User: A loop phenylalanine, flanked by a leucine and a proline, stands out in this site on Phytanoyl-CoA dioxygenase domain-containing protein 1.

The target sequence: MACPSPSQLQKFQEDGFLVLEGFLSADECVTMQQRIGELVADMDVPVHCRIEFSTREDEQLRPKGESSKDYFLNSGDKIRFFFEKDVFDEKGNFLFPPEKSVNKIGHALHAYDPVFRSVTHSPKVQALARSLGFQVPVIVQSMYIFKQPHFGGEVLPHQDSTFLHTEPLGRLLGLWIALEDATLENGCLWFIPGSHTGGLSRRLVRTYAGSKLDITFLGSEPVRDASLFVPTPVRRGDLVLIHGEVVHKSEQKLSERSRHAYTFHLMESVDTVWSPDNWLQPTAELPFVPLYK

My starting minibinder, 83 residues long: MSSEELQAERDELRDIAERIRRFYERRGARHRLEVLGEMFDAGMDALNEGHAPEKIMGVFRRWLAQVLKEEREDRALDREDRQ

A model of the two together, with the target as the first chain:
Amino acid sequence: MACPSPSQLQKFQEDGFLVLEGFLSADECVTMQQRIGELVADMDVPVHCRIEFSTREDEQLRPKGESSKDYFLNSGDKIRFFFEKDVFDEKGNFLFPPEKSVNKIGHALHAYDPVFRSVTHSPKVQALARSLGFQVPVIVQSMYIFKQPHFGGEVLPHQDSTFLHTEPLGRLLGLWIALEDATLENGCLWFIPGSHTGGLSRRLVRTYAGSKLDITFLGSEPVRDASLFVPTPVRRGDLVLIHGEVVHKSEQKLSERSRHAYTFHLMESVDTVWSPDNWLQPTAELPFVPLYK
Amino acid sequence: MSSEELQAERDELRDIAERIRRFYERRGARHRLEVLGEMFDAGMDALNEGHAPEKIMGVFRRWLAQVLKEEREDRALDREDRQ
């Protein structure tokens, strides 16, 4: 039903992002949040996998323990929990309430959780993909983002194809669904309109030192004029379409509420190569899932 | 850590929490005040038991730094509005 109009499609092509209002109902958003509450309540993360997740690129390049890198790098076919900085003591026990310590859940909710699978493959998502011209879209990852208000989790300017690279560029689409209002105060998205036409500034790639798997950035994020960013506040249930190369960020401001969002990425598989050195790869357990049923 | 150092950290944590509390009270941010209370109680309990004092203080120091950033931005907006 909520297919973009011709003018909305043109706006998406020009800007690299687009808001579709009221994409999910309030009841659908509540159901997803209730399901996440169940997953958090039942989570059983072994002590050696209780790792801090950072959205800052300078911290992402610092050496980490081998098990923490594997936990992240092998999460593409799992439902795994990632935590805010400094929430564990020396023994791996929570210092703060667990539900306030989770940063995100990734990266296969779309495949392994029936609530998120149903939303991801819903008729409205399939119709949207067809309206955007997808021939054989596949889902490459999904995640639930908490944006906890008390940890100040800023997400620095980036392009999604830095992490999810395809040849050629332009084959990746992010679908970002607000499960709570996203405001200037609680970390709405900010975009540089039109920045998707300027190519890709850097890539996060797998590297090997002998048999050890690691990650590194090729290239660097340029310093960008802050005045070019436009805020994109949205209401619960709104969808933001995010071109794979559009520059965006979010800031954590000290608002009253967290800002939950569900996001997943589609890749057009026709005439497209998923880069073999991306941190996330399909596995025998979970190949990239076709969107269309 | 010595008894004096632990007491200094407890005093600092209380001071940090009080400054954050005043910021939220001025803004009427009741949910944030509840979160602050829960985090403070958990952090103080862990600090009193000697669990990872540097991580606990880090969380609250970063939280205060963000509050101070927001206060500076609010004051800048208030000066512009008065013109």
């Amino acid at each position: 039903m909520a297919c973009p109009s011709p003018s909305q499609l043109q706006k998406f092509q020009e800007d690299g992002f687009l808001v579709l209002e009221g994409f999910l109902s309030a009841d659908e958003c509540v159901t997803m949040q209730q399901r996440i509450g169940e997953l958090v309540a039942d989570m059983d993360v072994p002590v050696h996998c209780r790792i801090e997740f950072s959205t800052r690129e300078d911290e992402q390049l610092r050496p980490k323990g081998e098990s923490s890198k594997d936990y992240f790098l092998n999460s593409g076919d799992k439902i795994r929990f990632f935590f805010e900085k400094d929430v564990f003591d020396e023994k791996g026990n929570f210092l703060f309430p667990p539900e306030k310590s989770v940063n995100k859940i990734g990266h296969a909710l779309h495949a392994y959780d029936p609530v998120f699978r149903s939303v991801t493959h819903s008729p409205k998502v399939q119709a949207l993909a067809r309206s955007l011209g997808f021939q054989v879209p596949v889902i490459v990852q999904s995640m639930y983002i908490f944006k906890q208000p008390h940890f100040g989790g800023e997400v620095l300017p980036h392009q999604d194809s830095t992490f999810l690279h395809t040849e050629p560029l332009g084959r990746l689409l992010g679908l970002w669904i607000a499960l709570e209002d996203a405001t200037l105060e609680n970390g709405c998205l900010w975009f540089i309109p039109g920045s998707h036409t300027g190519g890709l500034s850097r890539r996060l790639v797998r590297t090997y030192a002998g048999s050890k798997l690691d990650i590194t950035f090729l290239g660097s994020e340029p310093v960008r004029d802050a005045s070019l960013f436009v805020p994109t506040p949205v209401r619960r249930g709104d969808l933001v379409l995010i071109h794979g190369e559009v520059v965006h960020k979010s800031e954590q401001k000290l608002s009253e509420r967290s800002r939950h969002a569900y996001t997943f990425h589609l890749m057009e598989s026709v005439d497209t190569v998923w880069s073999p050195d991306n941190w996330l790869q399909p596995t025998a357990e979970l190949p990239f899932v076709p969107l269309y049923k | 850590m010595s008894s004096e150092e632990l007491q200094a950290e407890r005093d600092e944590l209380r001071d940090i929490a009080e400054r954050i509390r005043r910021f939220y009270e001025r803004r009427g941010a009741r949910h944030r005040l509840e979160v602050l209370g829960e985090m403070f109680d958990a952090g103080m309990d862990a600090l009193n038991e000697g669990h990872a004092p540097e991580k606990i203080m880090g969380v609250f120091r970063r939280w205060l730094a963000q509050v101070l950033k927001e206060e500076r931005e609010d004051r800048a907006l208030d000066r512009e509005d008065r013109q």

How do they meet?

Expert: That residue is target F96, which touches M39 and A42 on binder helix 2, and V59 and F60 on helix 3. All structures and binding outcomes here are computed rather than measured.

User: With the start as the reference, is M39A/G43S an improvement or a regression?

Expert: A predicted regression, so the start stays. On helix 2, M39 rests against target F96, H150 and F151, while G43 grazes target L95 and F96. The variant cannot be placed reliably. Losing methionine's hydrophobic reach is a plausible cause, but this round does not separate the replacements.

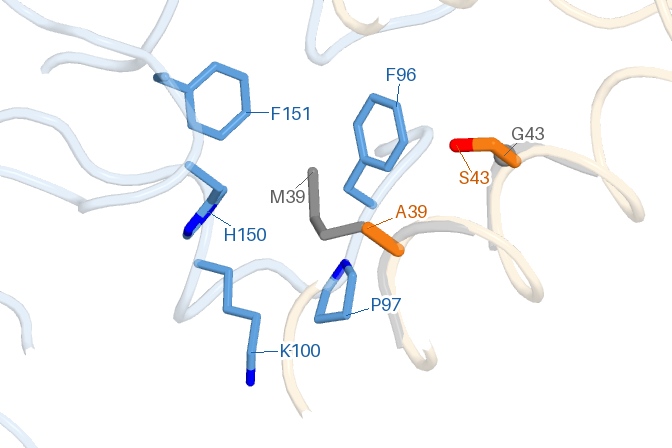
M39A/G43S overlaid on the earlier pose near target F96, H150 and F151, with old side chains gray, new ones orange and target residues blue. Throughout, dashed lines are the polar contacts of just the one model drawn; the text follows the consensus of the predictions, so the two can differ.

User: Where does A29K/G58R stand relative to the reference?

Expert: Ahead in predicted binding, and it becomes the reference. Binder loop residue 29 goes from skimming target E256 to lying against it. On helix 3, G58 has no steady contact, whereas R58 forms a salt bridge with target D86. Positive charge probably suits these acidic neighbours, and either replacement may contribute. The gain comes although binder R32 and Q66 lose hydrogen bonds to the target backbone.

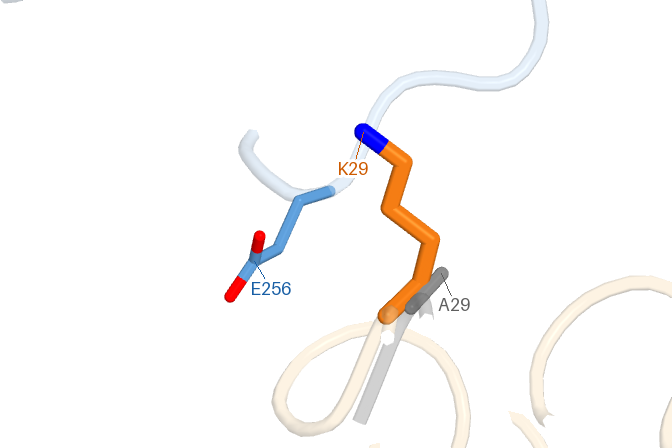
A29K beside target E256.

User: Would swapping the reference for K29M/K55R/F60L improve binding?

Expert: No, a large setback is predicted, and the reference stays. Binder K29 touches target E256, and F60 meets target F96. K55, on helix 3, pairs with target E52, lies along D86 and L95, and hydrogen-bonds to the F88 backbone. No dependable pose emerges for the variant. Arginine may fit lysine's network poorly, though its effect is not isolated.

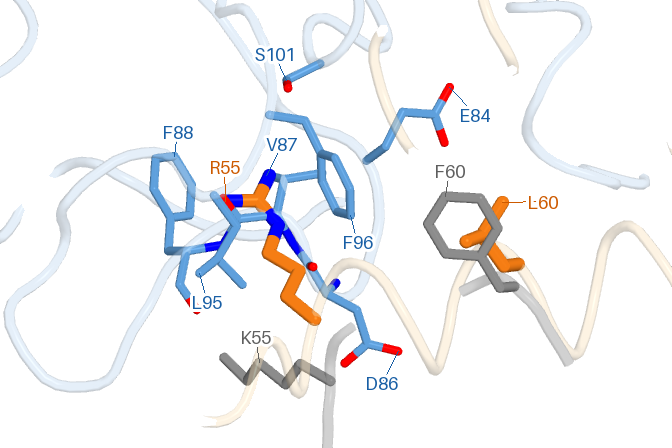
K55R/F60L overlaid on the earlier pose near target D86, F88, L95 and F96.

User: Is Q66F a tighter or a looser binder?

Expert: Neither; predicted affinity roughly matches the reference, so Q66 stays. This helix 3 glutamine touches target L254, and phenylalanine also reaches Q252. Binder E73 loses its salt bridge to target K253, perhaps offsetting the extra packing.

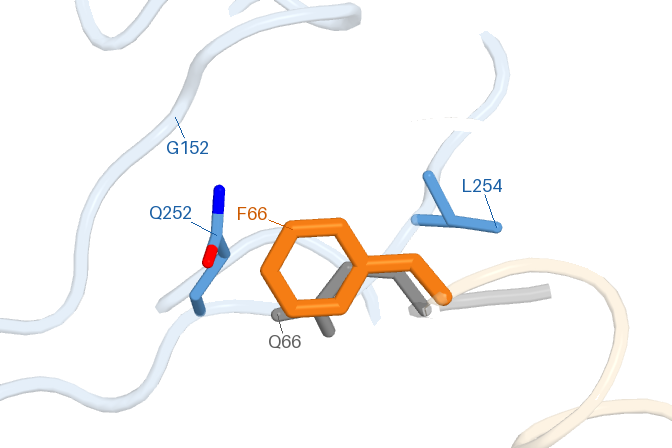
Q66F beside target Q252 and L254.

User: Is H51R predicted to bind more strongly?

Expert: Yes, much more strongly, and it is carried forward. The binder's loop histidine only brushes target D89, E90 and L95. Arginine settles against D89 and L95, forms a salt bridge with D89 and hydrogen-bonds to the target's F94 backbone. Its length and charged tip seem to turn a glancing contact into an anchor.

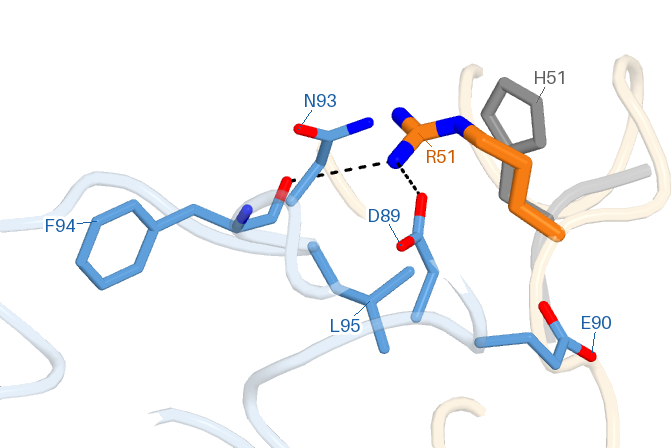
H51R among target D89, F94 and L95.

User: True or false: A42R/A52D changes binding very little.

Expert: False; predicted binding deteriorates, so both alanines stay. On helix 2, R42 keeps alanine's contact with target F96 and adds P97. In the binder loop, A52 touches target D89 and L95. D52 loses L95 and hydrogen-bonds to the target's E90 backbone, bringing its charge near that glutamate. Repulsion in this acidic patch may contribute.

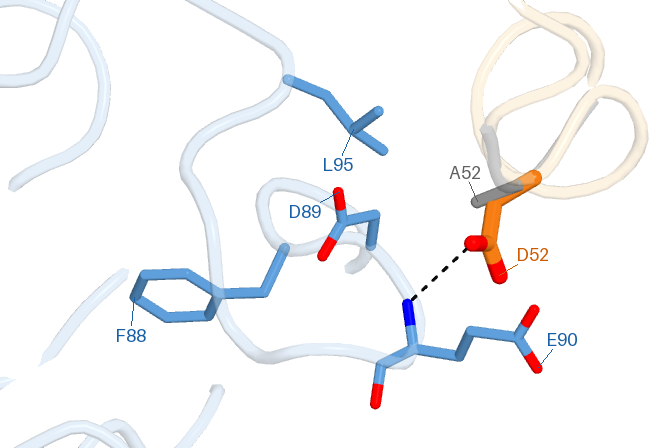
A52D beside target D89, E90 and L95.

User: Is H31K/M39D/I56Y an improvement or a regression?

Expert: A large predicted regression, and none of it is kept. On helix 2, H31 contacts target E256 and R257, and M39 nestles among target F96, K100, H150 and F151. On helix 3, I56 meets target L95. The variant's placement is uncertain. Burying aspartate among aromatic rings could be costly, as could accommodating a bulky tyrosine.

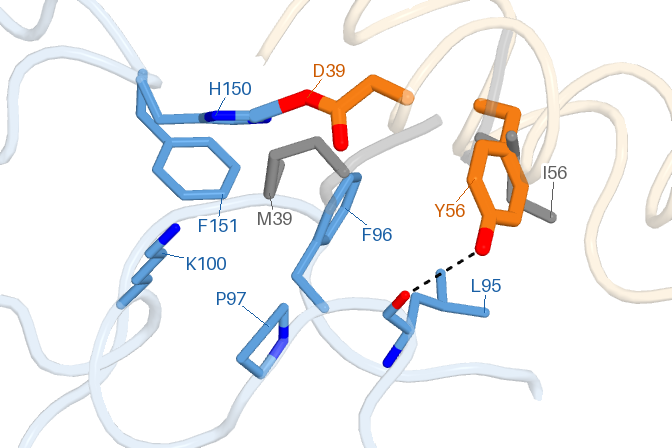
M39D/I56Y with target L95, F96, H150 and F151.

User: Where does R32L stand against the reference?

Expert: Ahead, by prediction, making it the new reference. On helix 2, leucine retains arginine's packing with target P149, S255 and E256, but gives up L254 and a hydrogen bond to the E256 backbone. Meanwhile, binder K29 gains a salt bridge to target E185, H31 a hydrogen bond to target E256, and R58 packing against target D86. A smaller, neutral residue may let the binder settle better.

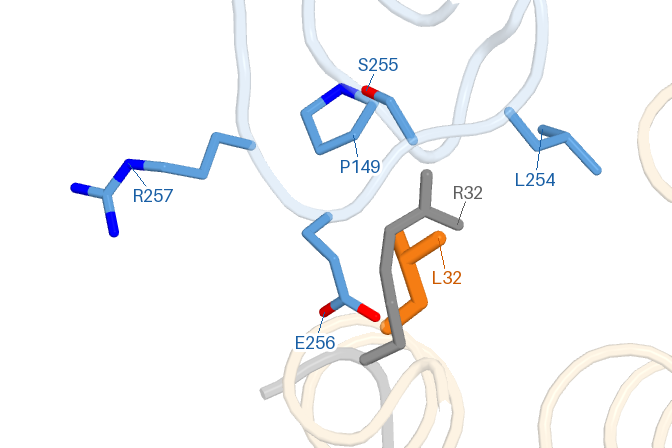
R32L near target P149, S255 and E256.

User: Would moving to K29R/A42F/G43M improve our hit?

Expert: No, it is a large computed setback, so the reference holds. R29 loses lysine's bridge to target E185 and only grazes L254 and S255. Binder F42 extends from target F96 to F94, L95 and P97, and M43 leans on F96, which glycine hardly reaches. However, binder H31, R51 and R58 each lose an interaction. The added bulk may displace useful contacts elsewhere.

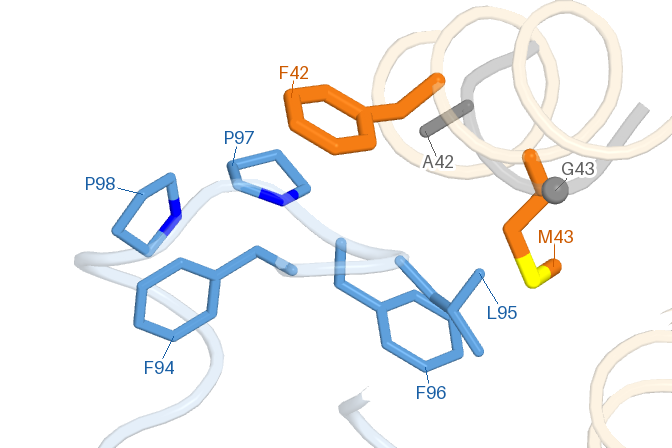
A42F/G43M against target F94, L95, F96 and P97.

User: Does M39E/A42W/K55N bind more tightly or more loosely?

Expert: Far more loosely in the predictions, and it is dropped. In the reference, M39 and A42 share target F96, while K55 bridges to target E52 and bonds to the F88 backbone. With no trustworthy variant pose, buried charge at 39, crowding at 42 and loss of the lysine network all remain possible causes.

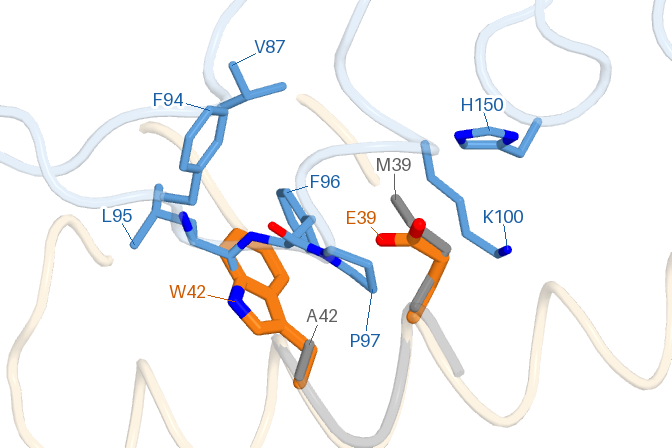
M39E/A42W overlaid on the earlier pose near target F96, K100 and H150.

User: Is Y24S/H31N/G43I expected to bind more strongly?

Expert: No, it is expected to bind far more weakly, and the reference stays. Y24 on helix 1 touches target L254, H31 packs and hydrogen-bonds with target E256, and G43 skims target L95 and F96. The variant has no convincing placement. Serine may forfeit packing, or isoleucine may need more room than glycine leaves.

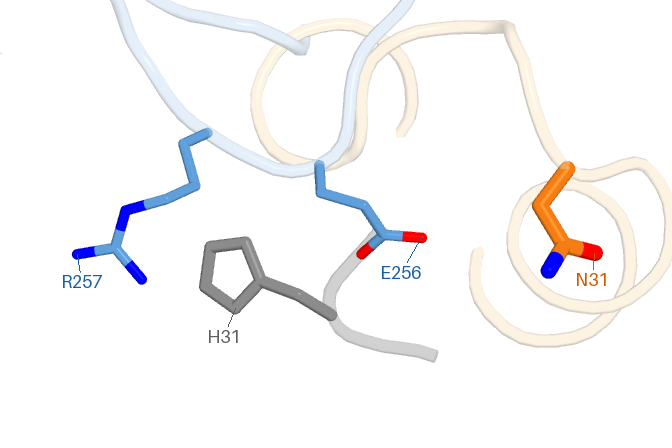
H31N overlaid on the earlier pose beside target E256 and R257.

User: True or false: K29M/L32G/I56V makes little difference.

Expert: False; modelled binding improves, and this becomes the reference. M29 trades the salt bridge to target E185 for packing against E256. G32 gives up target P149 and S255 and scarcely meets E256. V56 keeps target L95 and adds F96, while binder F23 gains contact with target L254. Less bulk at 32 may again help the fit, but no single replacement can take the credit.

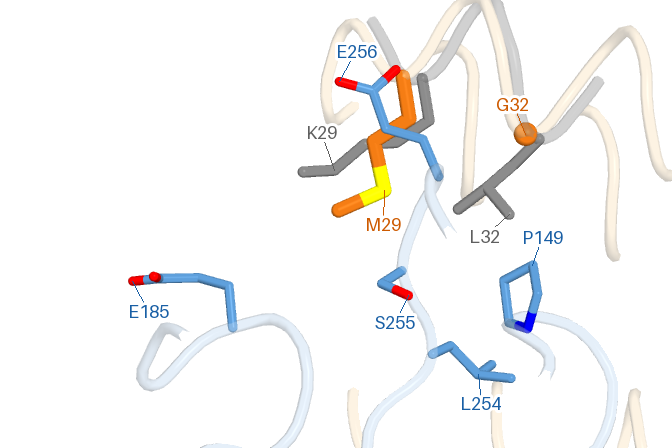
L32G/K29M near target P149, E185 and E256.

User: Does E38D/Q66M count as an improvement or a regression?

Expert: Neither; it is predicted to perform on par and is not adopted. On helix 2, aspartate keeps the salt bridge to target K100 while avoiding glutamate's close approach to target E99. M66 retains target Q252 and L254 and adds F151, but loses the hydrogen bond to the Q252 backbone. Binder W63 and E70 also each lose an interaction with target L254, so gains and losses may cancel.

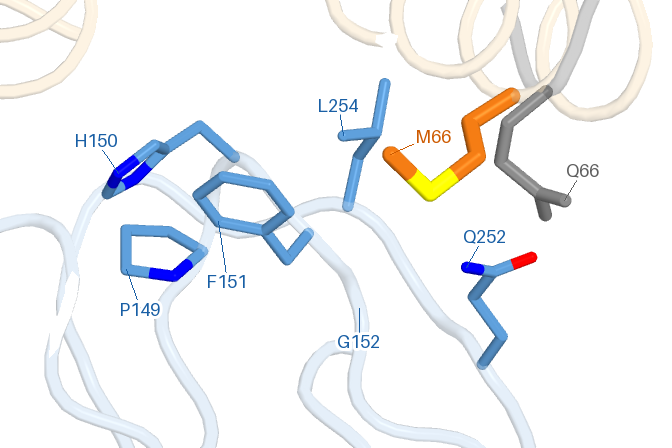
Q66M near target F151, Q252 and L254.

User: Where does F60A stand?

Expert: About level with the reference in predicted binding, so F60 stays. Alanine loses the ring's contact with target F96, and binder V56 lets go of F96 too, while M29 gains target S255. The contacts do not readily explain why this costs so little.

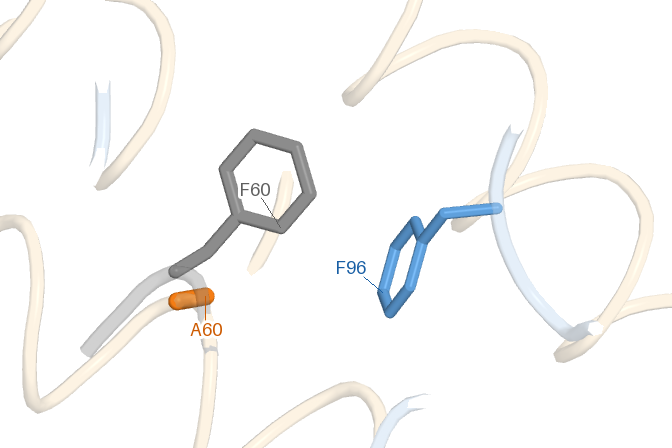
F60A beside target F96.

User: Which design ranks best overall?

Expert: The one carrying A29M/R32G/H51R/I56V/G58R. It is predicted to bind far better than the start, with a confidently modelled interface.

Its sequence: MSSEELQAERDELRDIAERIRRFYERRGMRHGLEVLGEMFDAGMDALNEGRAPEKVMRVFRRWLAQVLKEEREDRALDREDRQ

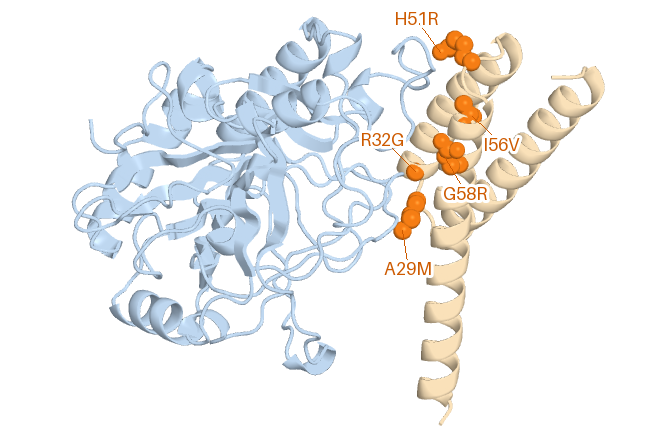
The final complex, with the target pale blue, the binder pale orange and side chains that differ from the start as orange spheres.

User: What does this target want from a binder?

Expert: The predictions favor positive side chains facing its acidic loop, most clearly arginine at binder position 51, beside target D89. They also support R58 and K55 near target D86, though only through combined replacements.

Around target F96, the favored binder has methionine at 39, small residues at 42 and 43, and valine at 56, again on grouped evidence. Near target E256, it keeps H31, carries M29, and has leucine or glycine in preference to arginine at 32. The ring at binder position 60 appears dispensable, and hydrophobic residues at 66 bring no evident gain.

The predictions disfavor combinations that shorten or acidify binder position 39, enlarge 42 or 43, replace K55, or put an acid at 52 beside target E90.